User: The target is a bacterial carboxymuconolactone decarboxylase-like domain-containing protein: MPETKVHDLESAPDGSKPLLENSIKSFGRLPSLHGVMAESPGLLEGYQRLHRLAIDGTAFSPDERTVVWMTVNVANACHYCVPAHTAIAHGEKIDQDIIDALRDETPLPNEKLESLRAFTLAVRDAHGRPTAEEIQRFEDAGYGTRAILDVILILAQKVMSNYTNAIFDTPTDDAFAKFAWTPKAERAA
The starting minibinder is: SDDEEEEEQRELLEEIREDMEEDGVDEDDIEGAIERLERFAPDALIYLAMKFRFADAEGKKALAEALQDMDDEEVDEHIDDARYMSV

Here is the predicted structure of the unmutated complex.
């Protein structure tokens, strides 16, 4: 049975060492996710670049970006990403009502944000083939081609992290512990 | 608006202080770092607070010590790095 390897600077492949140095600079510590991804320098770099593009390269507001991120994290049941992105959302001062609705899969306080969640799920669940009706409802909410493509960008980003964390059971970082989360299907009744 | 901004700044600085205290950062370094950070508005402090929150005890100590001697451009680089934390 393969053991989960959370690399540090000494153990990591040479191609990952500069990336891990940048992660430590950005965080003040090495996130466990980056330590796991570091076995594949291309995955680590790709993830870091897509994260930056999700912030700088999409037209989403901070609220909208949070909705797309958390919708995917929750739908993929990512034990690592939901707490981490909860912390990010708090740091960005996202309203608690939005955070709670995303984590608990209850109605969002805003119809436009609800349409964004619904479309994100439609694209994910159908493997990129939402119905014409689903596309129309998204467009009726005020979104266009740019937003459709930006959802795809974030879906790709979160596949990299959500699948890594699911396969390798990435240990959560202490900084995220107070935002621990259990998938809705796994909660005690 | 000015009152809300000042309150938000105060809350963020208190969060940064509490995070450093929880990880045992030396009181002199905490005070020096907080004094340095008091010149920044909440939109910058949010990212510094994220950076302090996620750093381990060694990282918090290093950042608190370094902040005391950084110029504003160097602090801005830290803010940008934190903005793009890729978790």
Where do they meet?

Reply: The binder's C-terminal tail, Y84 to V87, lies against a mostly helical site that includes target H34, Y47, H51 and I88. Binder helix 3 and the following loop reach target F27 to R29, G91 and F176. Every structure here, like every gain, loss or lack of change, is computed rather than measured.

User: Each trial mutates the best design so far, the template. What does A55->E do?

Reply: It is predicted to bind worse. Binder A55, in the loop after helix 3, rests on target G28, whereas glutamate only grazes F27, G28 and R29. A small side chain probably fits this close approach better.

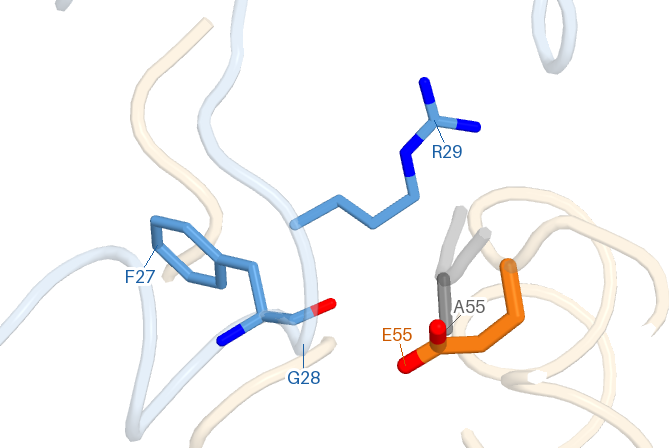
A55->E beside target F27, G28 and R29, with the old side chain gray, the new one orange and target residues blue. The close-ups each come from a single predicted structure, whose polar contacts are dashed; the text goes by what most predictions agree on, which may be fewer bonds.

User: What about D56->H/D81->N/R83->L?

Reply: Predicted affinity falls sharply. In the template, binder D56 lies against target R29, while in helix 5 D81 meets target S26 and R83 brushes I55. The mutant cannot be placed reliably, and no single mutation can be blamed.

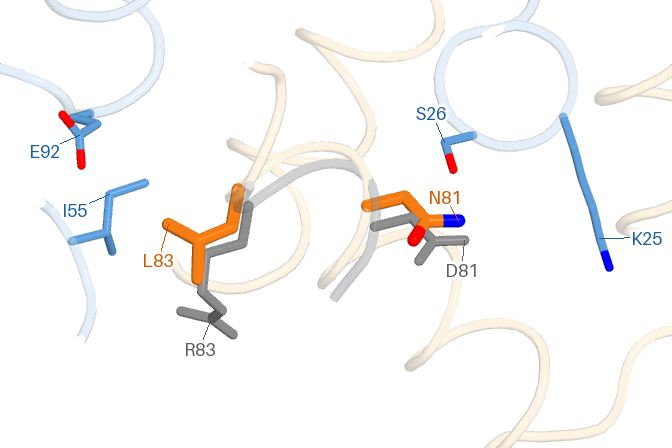
D81->N and R83->L with target K25, S26, I55 and E92.

User: And D56->L alone?

Reply: It is predicted to bind more weakly. Both side chains lie against target R29, but leucine has no negative charge to complement the arginine, which may explain the loss.

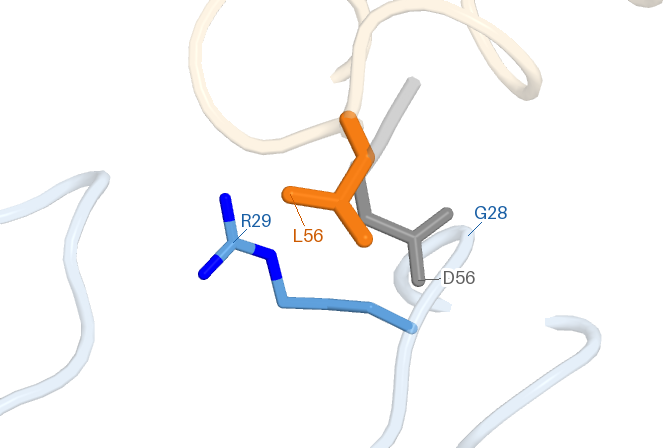
D56->L beside target G28 and R29.

User: How does D81->Y fare?

Reply: It is predicted to bind more tightly and becomes the template. Aspartate rests on target S26; tyrosine spreads over N22 and K25, with a backbone hydrogen bond to S26. Its broad ring plausibly covers more of that helix. Elsewhere, binder D80 gains a salt bridge with target R52, and binder F54 trades contact with F27 and A175 for I88 and a backbone hydrogen bond to R29.

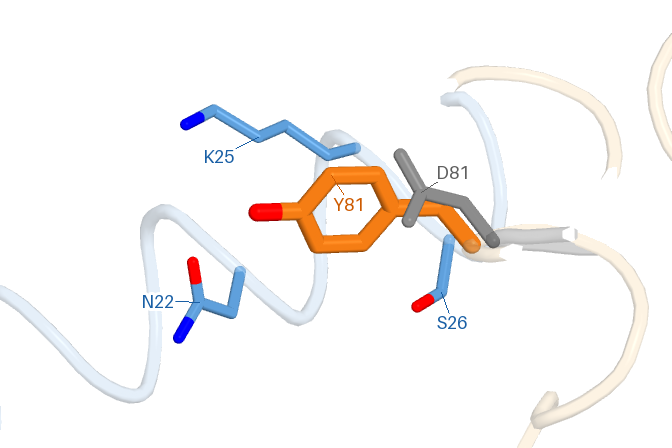
D81->Y with target N22, K25 and S26.

User: What happens with R53->Q?

Reply: Predicted affinity is about the same, so the template stays. Binder R53, in helix 3, has no stable partner in this template, and glutamine only skims target A175, K178 and F179.

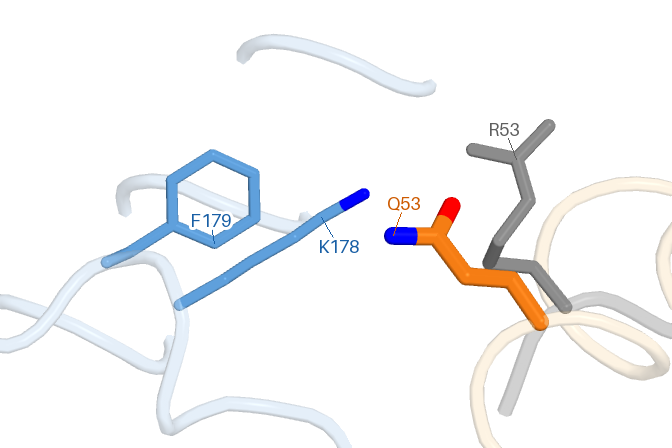
R53->Q near target K178 and F179.

User: And A41->H?

Reply: This is predicted to be damaging. Neither residue at this loop position keeps contact with the target. Binder M85 loses its contact with target I88, but the contacts do not reveal why.

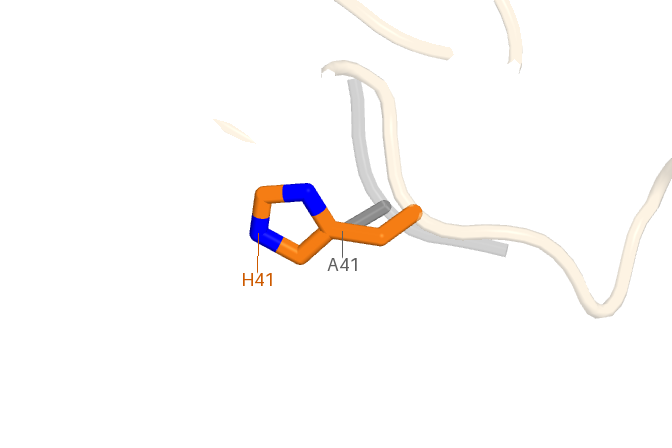
A41->H, with no target residue close enough to draw.

User: What does M85->P do?

Reply: Predicted affinity rises, and the mutation is carried forward. In the tail, proline keeps methionine's contacts with target F27 and I88 and the backbone hydrogen bond to H51, giving up S26. Binder K51 and F54 now meet target F27, and V87 reaches P31, though some contacts, including the D80 salt bridge, go. The compact ring may stiffen the tail and leave its neighbours room.

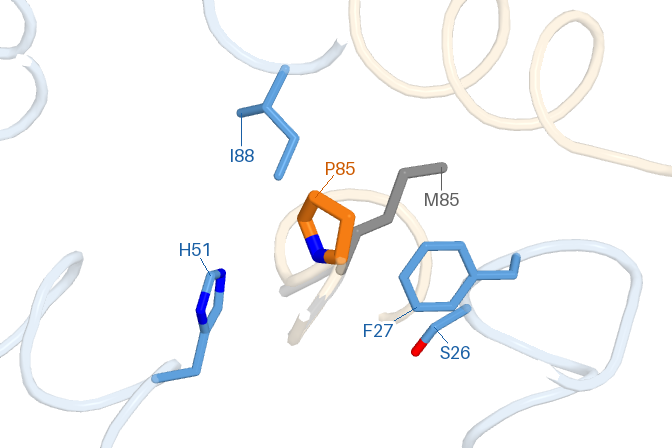
M85->P with target S26, F27, H51 and I88.

User: How about I46->M?

Reply: It is predicted to be tolerated, without a gain, and is not kept. Either hydrophobic side chain in helix 3 rests on target G91 and E92.

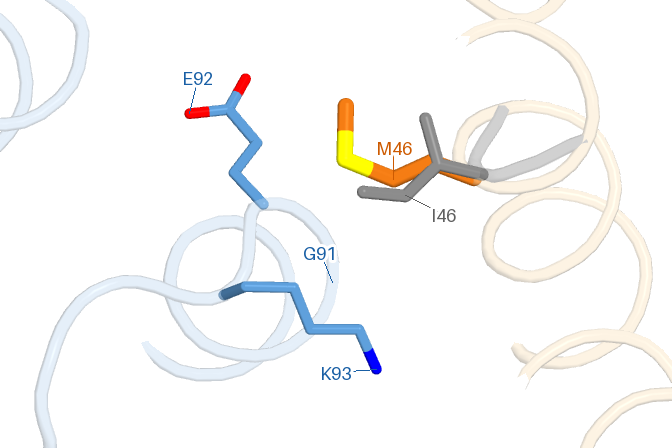
I46->M beside target G91, E92 and K93.

User: And I46->K/R53->Q/H78->E?

Reply: The combination is predicted to bind better and becomes the template. Binder K46 touches target G91 and E92 more lightly than isoleucine does. R53 sits near target K178 in the preceding template, so glutamine removes a pairing of like charges. Position 78, in helix 5, has no lasting contact either way, and binder M50 shifts from target E92 to I88. Better charge matching may help, but no mutation earns the credit alone, and R53->Q by itself is neutral on an earlier template.

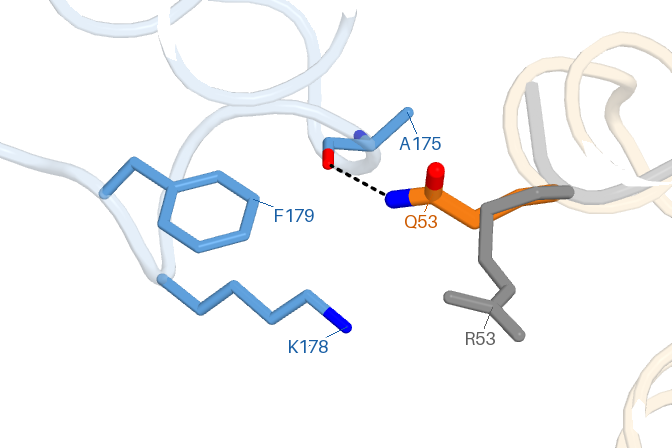
R53->Q with target A175, K178 and F179.

User: What comes of D3->E/A44->E/D69->G?

Reply: Predicted binding hardly changes, and the template stands. These binder positions, in helices 1, 3 and 4, form no persistent target contact before or after.

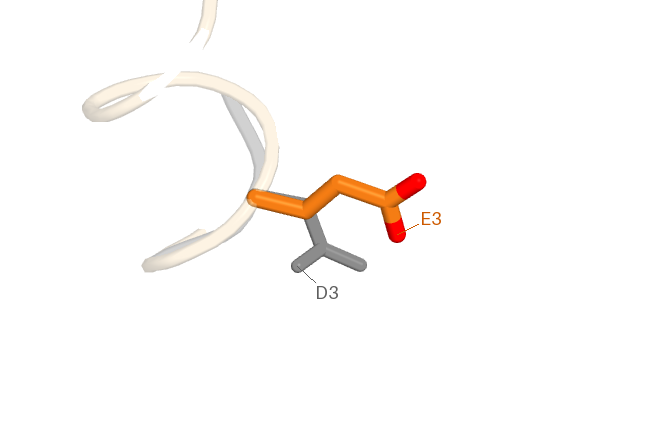
D3->E, with no target residue within drawing range.

User: And D69->G by itself?

Reply: It is predicted to be tolerated but is not adopted. Glycine can destabilize a helix, yet no cost shows at this position off the interface.

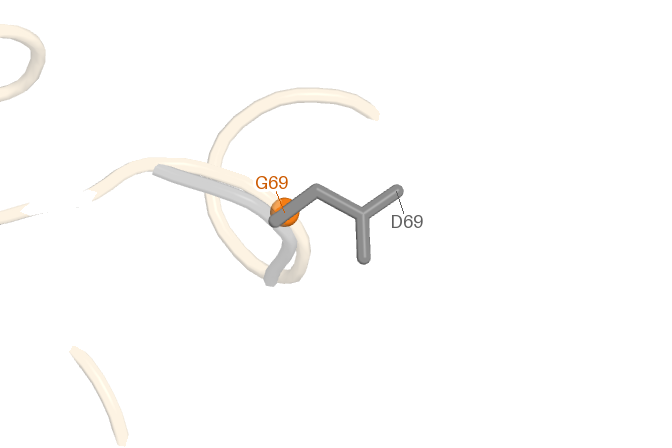
D69->G, with no target residue near enough to show.

User: What about F54->M/Y84->E/S86->R?

Reply: This design is far less likely to bind, by the model. In the template, binder F54 nestles among target F27, A87, I88 and F176. Binder Y84 lies on target R52 and I55 and hydrogen-bonds to D56, while S86 hydrogen-bonds to H34 beside Y47, Q48 and H51. The mutant has no dependable bound arrangement. Losing aromatic rings, putting an acid near target D56 and crowding the serine's niche could each contribute.

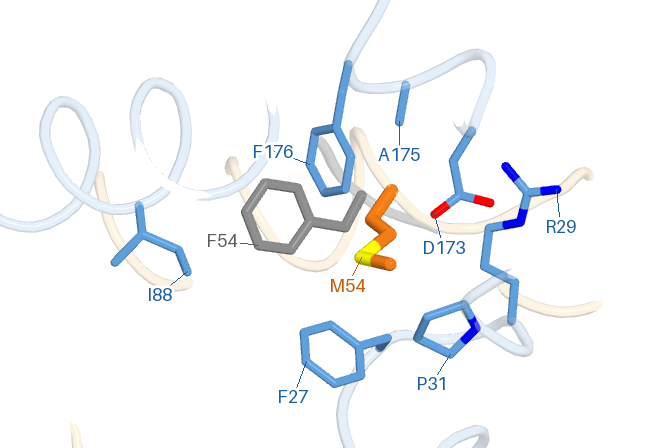
F54->M amid target F27, R29, P31, I88 and F176.

User: What does D3->E do alone?

Reply: Predicted affinity holds level, so the template is unchanged. The charge is conserved, and neither residue engages the target.

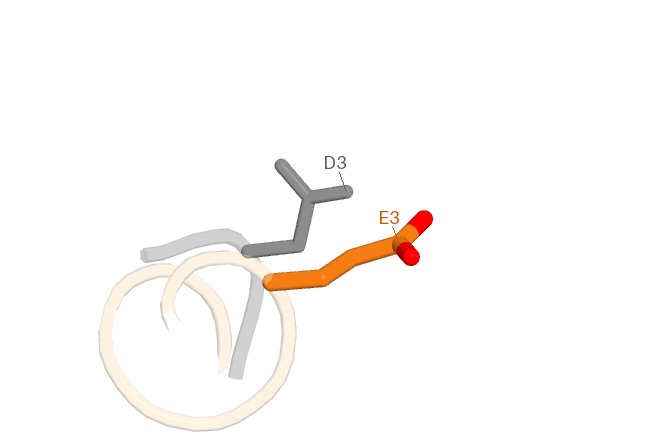
D3->E, with no target residue close enough to appear.

User: And A44->E alone?

Reply: It is predicted to bind about as well and is left out. Although it sits in helix 3, neither side chain holds a target contact.

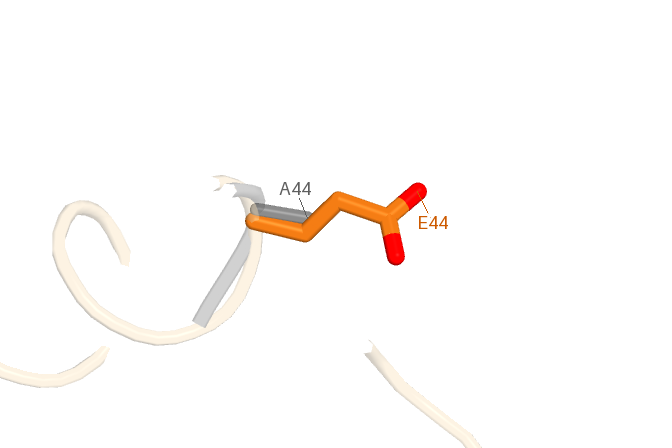
A44->E, with no target residue in drawing range.

User: How does P85->F fare?

Reply: It is predicted to bind much more weakly. Phenylalanine retains proline's contacts with target F27, I88 and H51 and adds F176. However, binder F54 moves off target A87 and I88 toward R29, P31 and D173, and binder A55 loses its backbone hydrogen bond with F27. The bulky ring seems to compete with F54 for the same hydrophobic patch.

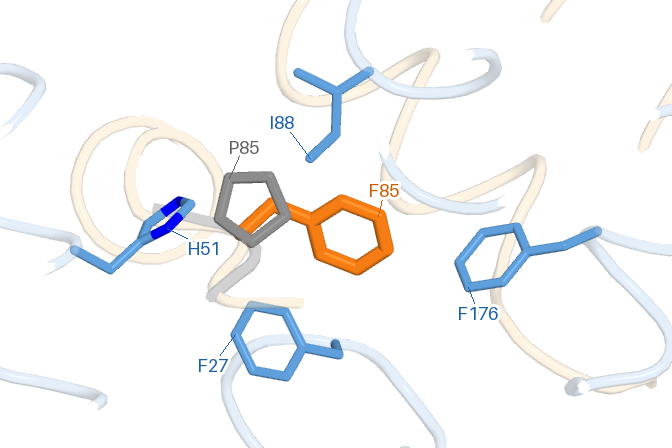
P85->F with target F27, H51, I88 and F176.

User: And L12->Y/E15->D/Y81->E?

Reply: Predicted affinity falls. In helix 1, binder L12 only grazes target K93, while Y12 leans on it and hydrogen-bonds to the G91 backbone; D15 preserves the salt bridge to K93. Binder E81 keeps tyrosine's contacts with target K25 and S26. These contacts do not explain the drop; losing the ring at 81 may matter, but it is not isolated.

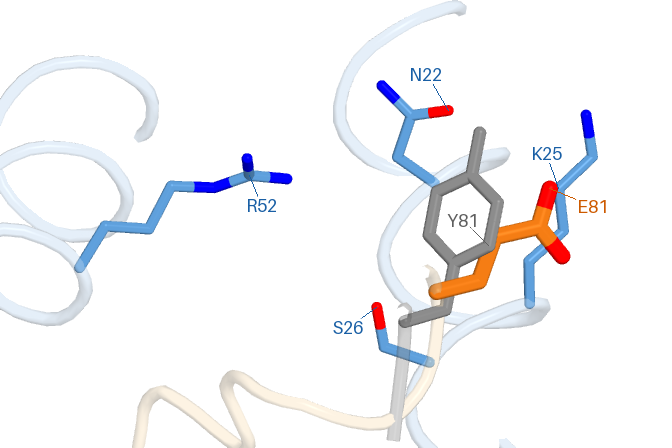
Y81->E with target N22, K25, S26 and R52.

User: Which design comes out best?

Reply: The one carrying I46->K/R53->Q/H78->E/D81->Y/M85->P, predicted to bind far better than the start: SDDEEEEEQRELLEEIREDMEEDGVDEDDIEGAIERLERFAPDALKYLAMKFQFADAEGKKALAEALQDMDDEEVDEEIDYARYPSV

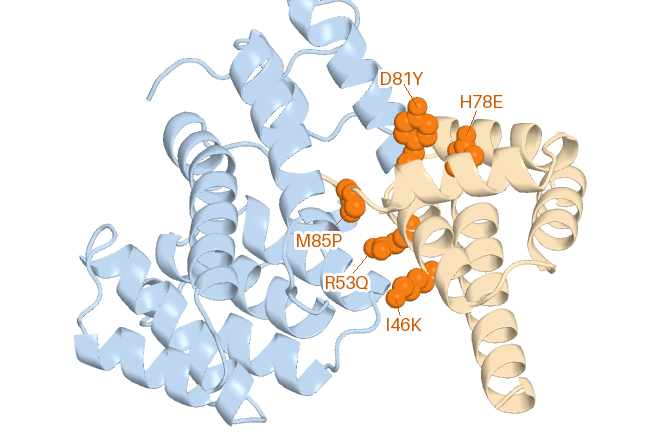
The final complex, with the target pale blue, the binder pale orange and side chains that differ from the start as orange spheres.

User: What does this target want from a binder?

Reply: The predictions favor a closely fitted tail: aromatic Y84 across target R52, I55 and D56, compact P85 on F27 and I88, small polar S86 at H34, and hydrophobic V87 among P31, Y80, A84 and F176. Binder M50 and F54 add nonpolar cover around target I88. Of these positions, only 85 is varied alone.

Along target K25 to R29, they favor binder tyrosine at 81, small alanine at 55 and acidic aspartate at 56, with K51 adding a hydrogen bond. Binder E15 pairs with target K93, and K46, Q53 and E78 are favored as a set. The predictions argue against a bulky ring at 85, glutamate at 55, leucine at 56, histidine at 41, and the joint replacement of F54, Y84 and S86 tried here.